Target, 5-hydroxyisourate hydrolase from Candidatus Kentron sp. LFY: MMNISVHILDMADGRGATEVPIRLEREISPGQSIVVFVGITLPDGRRMDLLPKKAPMGIYRMIIDSGAYFARRDIVARFPRILITFRADQDVNYHLPVYIGPHAFQTYRGS

Starting binder, a nanobody of 112 residues: EVQLVESGGGLVQAGGSLRLSCVASGIISYEGALAWYRQPPGNERDWVATIQGDVTMYADSVKGRFTVSRDNAKNTLYLQMNSLEPEDTATYYCWDWDNQIWGQGTLVTVSS

Structure prediction before any mutation:
């Protein structure tokens, strides 16, 4: 069954970025999206099963509030929000590893 | 298996208030995300508010008007809705991310 998971890691120490606010949206038409998930990462930086069962395939956008995470550490992040748009068009789990730093971020499809 | 039951919906005049309740029949995780969603007639479900631990988060369209809260002793999630407008008309659902379950929904109708 198709689903989406994320693992946010702090570039400085390679550990999970805890309590990072995230939002997942699905595009339903050009310029229109609905919000599918809003929450925070767990202590290990992970959030599994972001979609309810039988969620439709389509274009999804993850919004990561990196600024809030670094602000708690007294750091002003160059990238206060990170937006990742991706296509979920197969009946698989889409895992997104995301490394965050104050001046850089990196992601790739991990599965 | 956990079950969620919403209540408190009804017909209300614009500008009015309602409090919705969602009672869980099993253990809900403090660290898990519990949320309110709403489905306006003819539309998809859209997120309204989340509570996870002590953190609350709100859709822009309801911020300042709605308050989500939890009573752990009663296994109950609440949504206090103030300053209701006709566009708030929808079936409201509670959602438990850890258990991947929806409640049955409670209808809120806001008349002008």
């Amino acid at each position: 069954m198709m689903n989406i998971s994320v693992h946010i890691l702090d570039m400085a120490d390679g550990r999970g970025a805890t309590e990072v606010p995230i939002r997942l949206e699905r595009e339903i038409s050009p310029g229109q999206s609905i919000v599918v998930f809003v929450g925070i990462t767990l202590p290990d930086g992970r959030r599994m099963d972001l979609l309810p069962k039988k969620a439709p395939m389509g274009i999804y956008r993850m919004i990561i509030d990196s600024g809030a995470y670094f602000a708690r550490r007294d750091i002003v992040a160059r990238f206060p929000r990170i937006l990742i748009t991706f296509r979920a068009d197969q009946d698989v789990n889409y895992h997104l590893p995301v490394y965050i730093g104050p001046h850089a971020f990196q992601t790739y499809r991990g599965s | 298996e956990v079950q969620l039951v919403e209540s408190g919906g009804g017909l209300v005049q614009a500008g009015g208030s309602l409090r919705l309740s969602c009672v869980a029949s099993g253990i809900i995780s403090y660290e898990g995300a519990l949320a309110w969603y709403r489905q306006p007639p003819g539309n998809e479900r859209d997120w309204v508010a989340t509570i996870q631990g002590d953190v609350t988060m709100y859709a822009d369209s309801v911020k300042g008007r709605f308050t989500v809260s939890r009573d752990n002793a009663k296994n109950t999630l609440y949504l206090q809705m103030n300053s209701l407008e006709p566009e708030d008309t929808a079936t409201y659902y509670c959602w438990d991310w850890d258990n991947q379950i929806w409640g049955q929904g409670t209808l809120v109708t806001v008349s002008s």

The site centers on an exposed strand of the target, I34 to I40, and the nearby loop from D49 to P52. Residues are numbered sequentially along each chain, without an antibody numbering scheme. Every structure and binding effect described here is computed, not measured.

At the start, the binder's Y37, T50 and Q52 hydrogen-bond to the target backbone at V36, V38 and I40, respectively, while its W47 and M57 cover side chains along that strand. From CDR3, W95, W97 and Q100 meet the target loop. The binder's framework residue E44 forms a salt bridge with target R26.

Trial 1 is A33W+M57L+W95I, and predicted binding suffers badly. In the starting binder, A33 of CDR1 only grazes target R47, M57 of CDR2 lies against target V38 and G39, and W95 rests on target P52. The variant has no dependable placement on the target. A tryptophan may be too bulky for position 33, but the three changes cannot be separated, and none is kept.

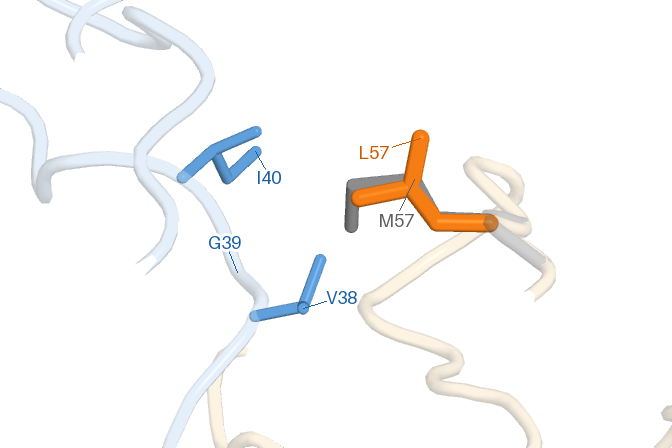
M57L is overlaid on the earlier design's pose beside target V38, G39 and I40, with the old side chain gray, the new one orange and the target blue. Here and below, any dashes link polar atoms that lie close in one sampled model; the text follows the consensus of the predictions, so the two can differ.

Trial 2 is W95G, and expected affinity improves over the starting design. The tryptophan's contact with target P52 disappears, and glycine makes no lasting contact in its place. Elsewhere, the binder's A33 now packs against target F37. Removing the large ring may let the binder settle closer to the strand, which would be worth more than the contact given up. W95G is carried forward.

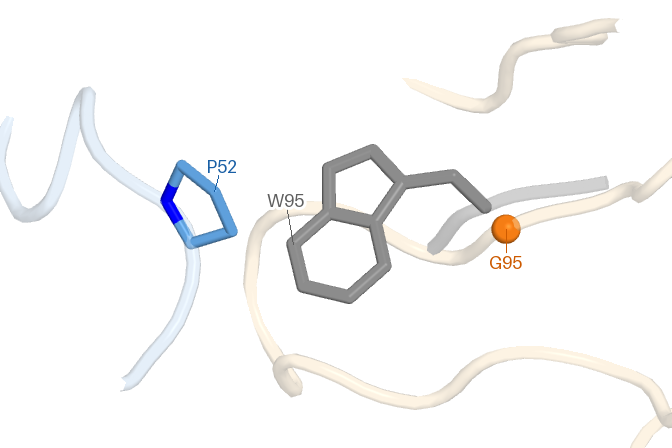
W95G is shown with target P52.

Trial 3 applies Q52D to the best design so far, and the change is predicted to disfavor binding. The CDR2 glutamine packs against target I40 and hydrogen-bonds to its backbone. Aspartate does both, and adds contact with target G39 and a salt bridge to target R47. However, the binder's E44 loses its bridge to target R26. The new charge pair may come at the cost of a less favorable overall seating, so a locally attractive contact can mislead. Q52 stays.

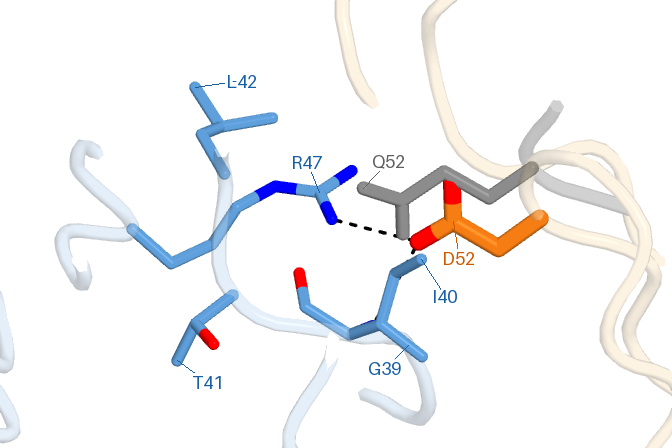
Q52D is shown with target G39, I40, T41, L42 and R47.

Trial 4 introduces V55Y, and the target is predicted to find the binder an essentially unchanged partner. The CDR2 valine touches target I40. Tyrosine keeps that contact and reaches target E19, packing against it and forming a hydrogen bond. A bond to a carboxylate that is otherwise free to interact with water may bring little net gain. The change is not adopted here.

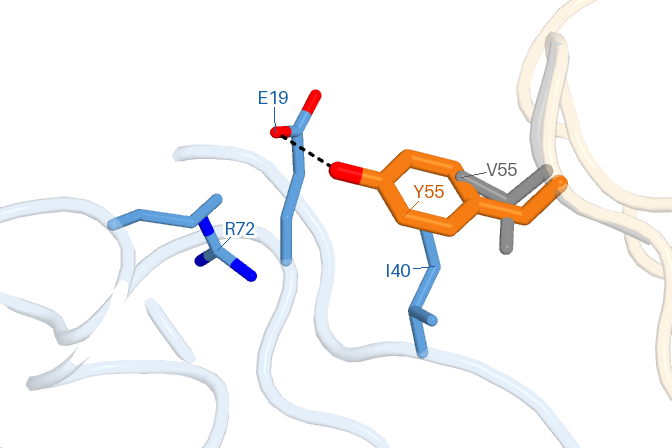
V55Y is shown with target E19, I40 and R72.

Trial 5 is M57S, which looks like a long step backward in the modelling. Methionine now spans target V38, G39 and I40, and with serine no reliable complex emerges. Glycine leaves a shallow spot between two branched hydrophobic side chains, and a small polar residue is probably unable to cover it. M57 is retained.

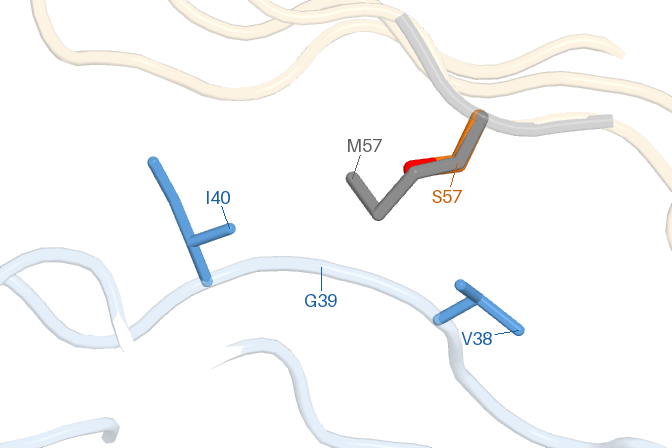
M57S is overlaid on the earlier design's pose beside target V38, G39 and I40.

Trial 6 combines A33S+Q52Y+Q100P, and computed binding suffers heavily. Before the changes, the binder's A33 packs on target F37, Q52 holds target I40, and Q100 has shifted to hydrogen-bond with the backbone of target L51 and K53. Afterward, the binder's position is uncertain. Proline cannot donate hydrogen bonds and tyrosine is much bulkier than glutamine, but this trial alone cannot assign the damage. All three are dropped.

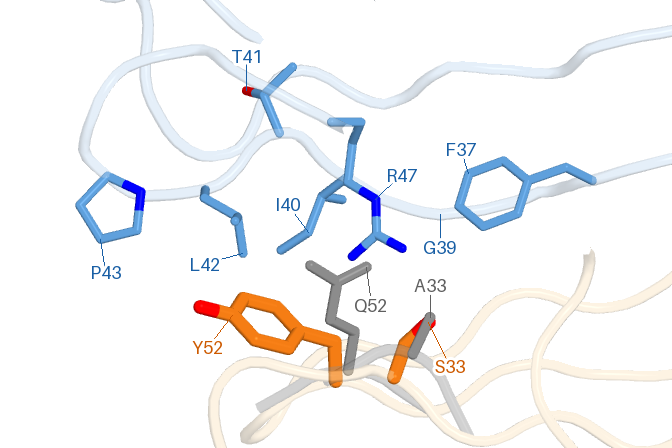
Q52Y and A33S are overlaid on the earlier design's pose near target F37, G39, I40, L42 and R47.

Trial 7 is E31Q+T50V+W97L, and expected affinity falls far below that of the best design so far. The binder's E31 only brushes target L42 and R47, whereas T50 packs on target V38 and bonds to its backbone. W97 contacts target V36, F37, L50, L51 and P52, with backbone hydrogen bonds to D49 and L50. No convincing pose remains. Losing the threonine hydroxyl or the broad indole ring could each matter, and the set is discarded.

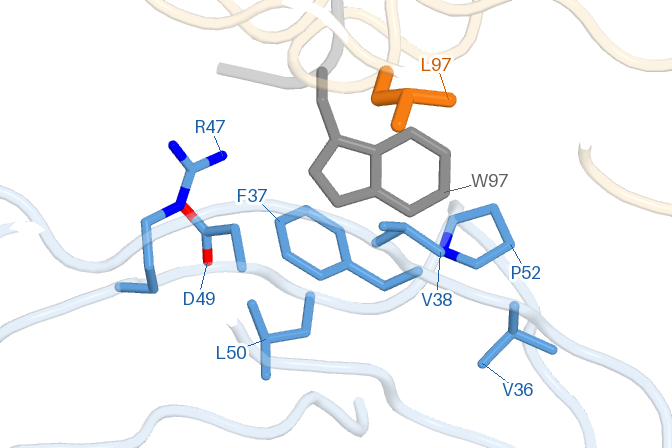
W97L is shown with target V36, F37, V38, R47, D49, L50 and P52.

Trial 8 applies T50N alone, and it strongly disfavors binding in the prediction. Threonine offers a hydroxyl and a methyl group in a compact shape, suited to meeting both the backbone and side chain of target V38. Asparagine can also hydrogen-bond, yet the variant fails to settle on the target. The position seems to depend on shape as well as polarity, and T50 stays.

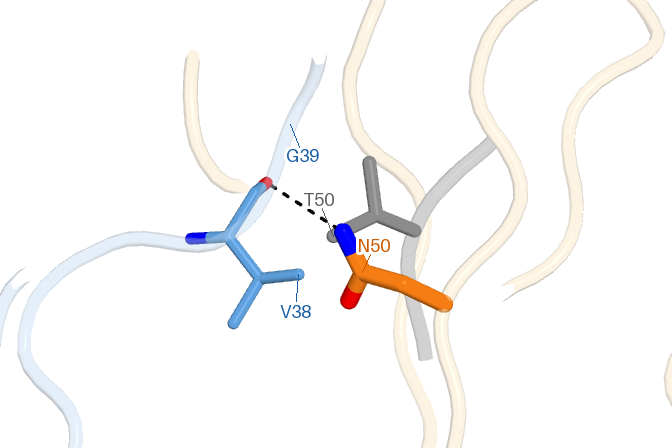
T50N is shown with target V38 and G39.

Trial 9 builds in V55Y+M57F+Q100K, and the target is predicted to find the result a tighter partner. The binder's Y55 again adds target E19 to the valine's contact with I40. F57 covers target V38, G39 and I40 as methionine did, and extends to P21, a flat ring being a plausible match for this shallow surface. K100 trades the glutamine's backbone bonds at target L51 and K53 for packing and a backbone bond at D49. Since V55Y alone was neutral, the gain probably involves the other changes or the combination. All three are carried forward.

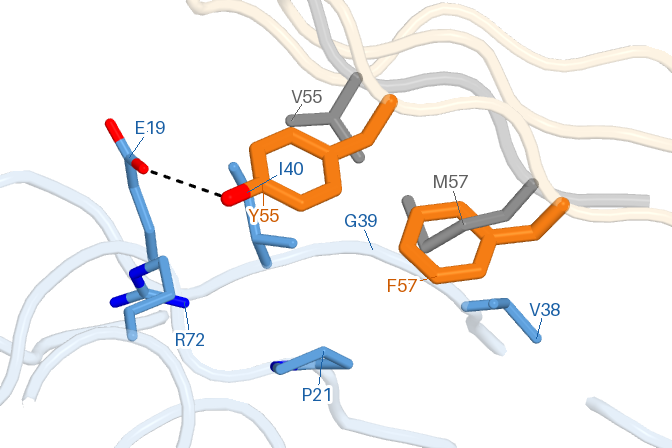
M57F and V55Y are shown with target E19, P21, V38, G39, I40 and R72.

Trial 10 is Q52Y by itself, and it looks like a major step backward for predicted binding. Glutamine packs against target I40 and bonds to its backbone, while the tyrosine variant has no trustworthy pose. A rigid ring probably does not fit this close to the strand. This change may also have been enough to spoil trial 6. Q52 is kept.

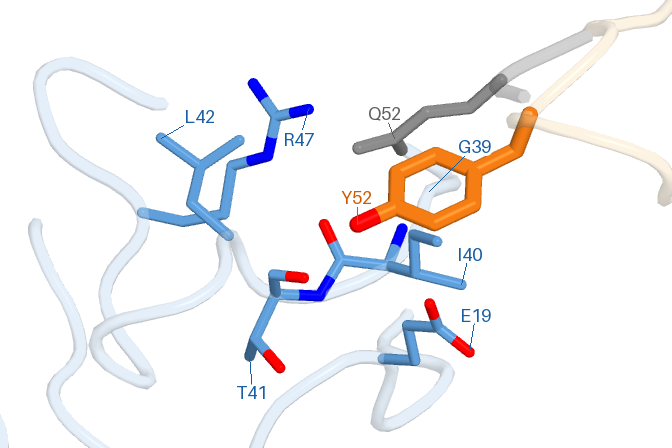
Q52Y is overlaid on the earlier design's pose near target E19, G39, I40, L42 and R47.

Trial 11 is D98Y, and modelled binding suffers severely. In the best design so far, this CDR3 aspartate forms a salt bridge with target R47. Tyrosine removes the charge and adds bulk, and the binder no longer docks in a well-defined way. The salt bridge appears important, although crowding could contribute. D98 stays.

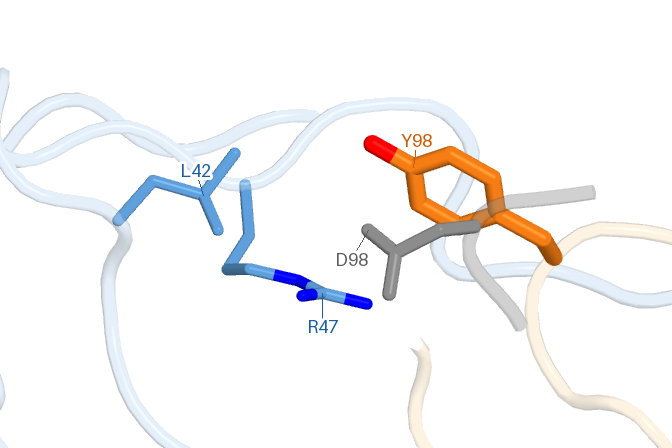
D98Y is shown with target L42 and R47.

Trial 12 is G32Q, and expected affinity shows no real departure from the best design so far. Neither glycine nor glutamine makes a persistent contact with the target from this CDR1 position. The added side chain seems to have room but nothing to engage, and it is not adopted.

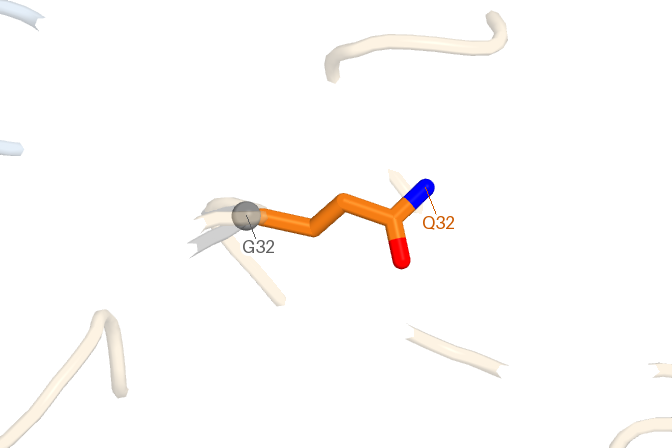
G32Q is shown with no target residue near enough to draw.

Trial 13 applies A33N, which is predicted to favor binding. Asparagine preserves the alanine's packing against target F37 and adds a hydrogen bond to the backbone of target V38. The binder's T50 gives up its own bond to that backbone, and K100 exchanges its backbone bond to target D49 for a salt bridge with the same residue. A small amide seems well suited to the strand edge, though the benefit may partly reflect these accompanying shifts. A33N is carried forward.

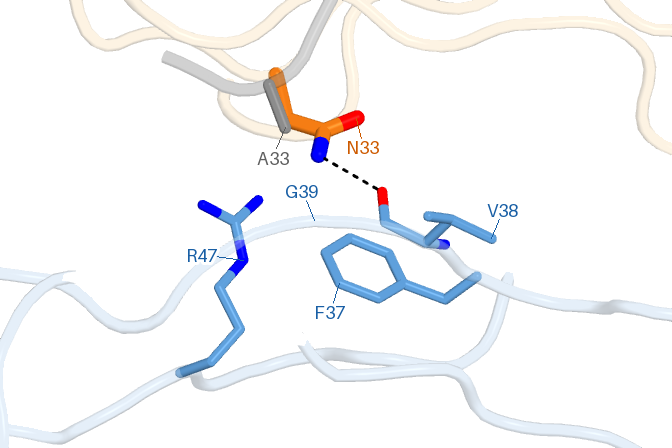
A33N is shown with target F37, V38, G39 and R47.

Trial 14 introduces E31D, and the target is expected to find the binder much the same partner. The change shortens a CDR1 side chain while keeping its charge, and neither version holds a contact with the target. E31 remains.

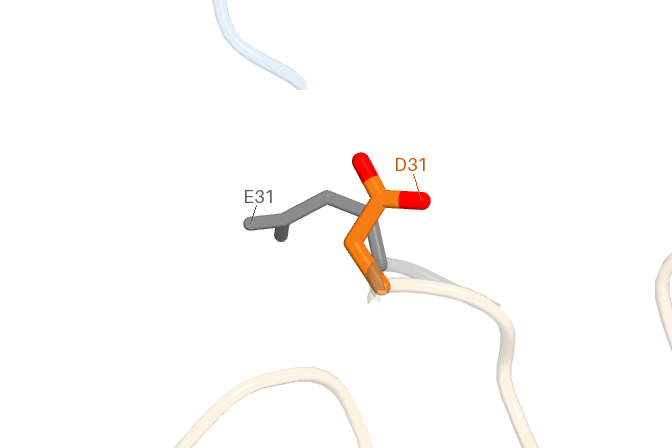
E31D is shown with no target residue near enough to draw.

Trial 15 is S29L+Q52D+W97N, which looks like a wash in the calculations. The binder's position 29 stays clear of the target, and D52 again adds target G39 and the salt bridge to R47. N97 retains target F37 but loses the tryptophan's packing on L50, L51 and P52. The binder's K100 swaps its salt bridge for backbone bonds to target D49 and L51, while Y37 loses its bond to target V36 and E44 its bridge to target R26. The contacts do not readily explain why so many losses cost so little. W97 is evidently replaceable in this combination, but the set is not adopted.

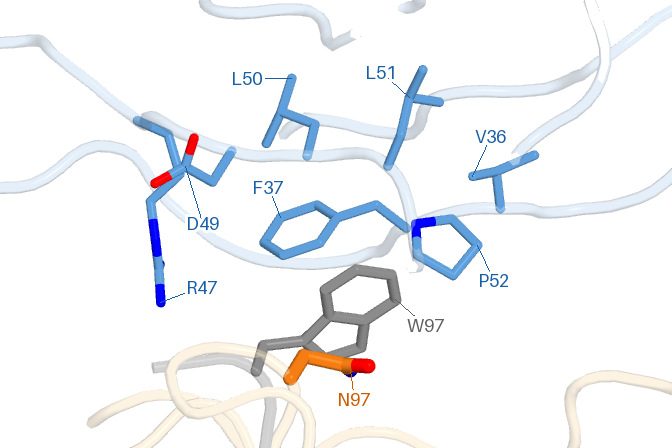
W97N is shown with target V36, F37, R47, D49, L50, L51 and P52.

Trial 16 is T50L+Y55W+K100L, and predicted binding suffers sharply. The changes replace the binder's compact contact with target V38, its hydrogen-bonding partner for target E19 and its charged partner for target D49. No credible pose results. Every replacement of T50 has coincided with such a collapse, which makes it a suspect, but it is not isolated here. None of the changes is kept.

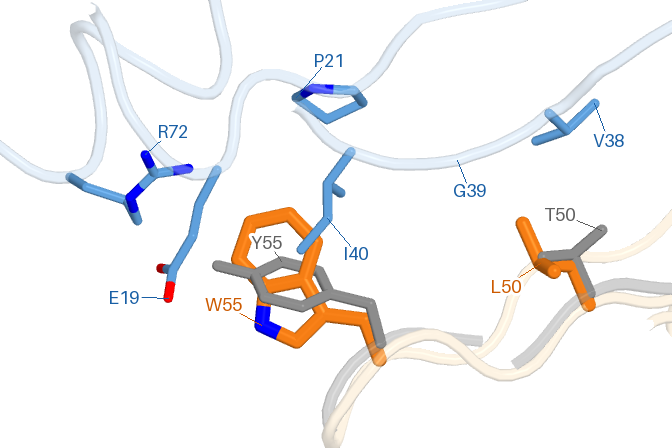
Y55W and T50L are overlaid on the earlier design's pose near target E19, P21, V38, G39, I40 and R72.

Trial 17 is G53R, and expected affinity stays about level with the best design so far. The CDR2 glycine has no regular contact, whereas arginine forms a salt bridge with target E19 and packs against target I40. The cost of ordering a long side chain and displacing water may cancel the gain. As with V55Y, reaching E19 is not enough, and G53 stays.

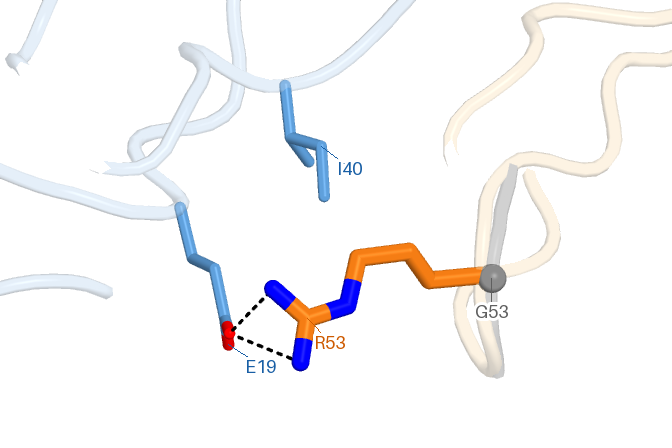
G53R is shown with target E19 and I40.

The best design overall comes from trial 13 and carries A33N+V55Y+M57F+W95G+Q100K. Its predicted binding is far better than that of the start, and its modelled interface is well defined.

Final binder: EVQLVESGGGLVQAGGSLRLSCVASGIISYEGNLAWYRQPPGNERDWVATIQGDYTFYADSVKGRFTVSRDNAKNTLYLQMNSLEPEDTATYYCGDWDNKIWGQGTLVTVSS

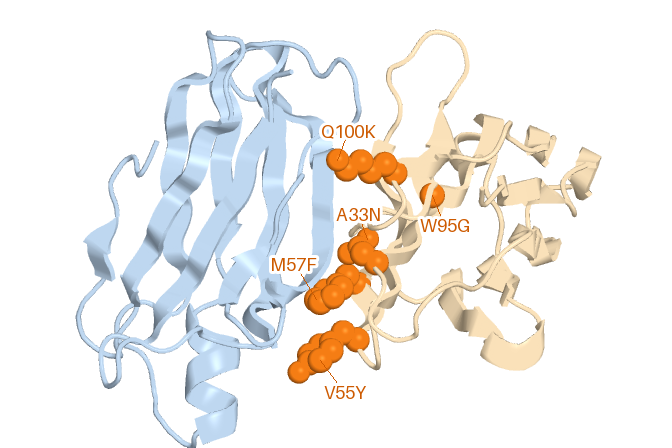
The final complex is shown with the target pale blue, the binder pale orange and the side chains that differ from the start as orange spheres.

The predictions favor a binder that follows the target's V36 to I40 strand with backbone hydrogen bonds and close nonpolar cover. On the binder, that means a small amide at 33, a compact threonine at 50, glutamine at 52 and a large hydrophobic residue at 57, with phenylalanine in the best design. Glycine is preferred to tryptophan at 95. W97 covers target F37 and the L50 to P52 loop, although it is not indispensable. Framework residues Y37, E44 and W47 also sit in the interface but were never varied.

For charge, the predictions favor an acidic residue at binder position 98 facing target R47, and the best design also pairs K100 with target D49, a change never tested alone. They argue against asparagine at 50, tyrosine at 52 or 98, serine at 57, and aspartate at 52 as a lone change. Extra contacts with target E19, and the changes tried at binder positions 31 and 32, bring little predicted benefit by themselves.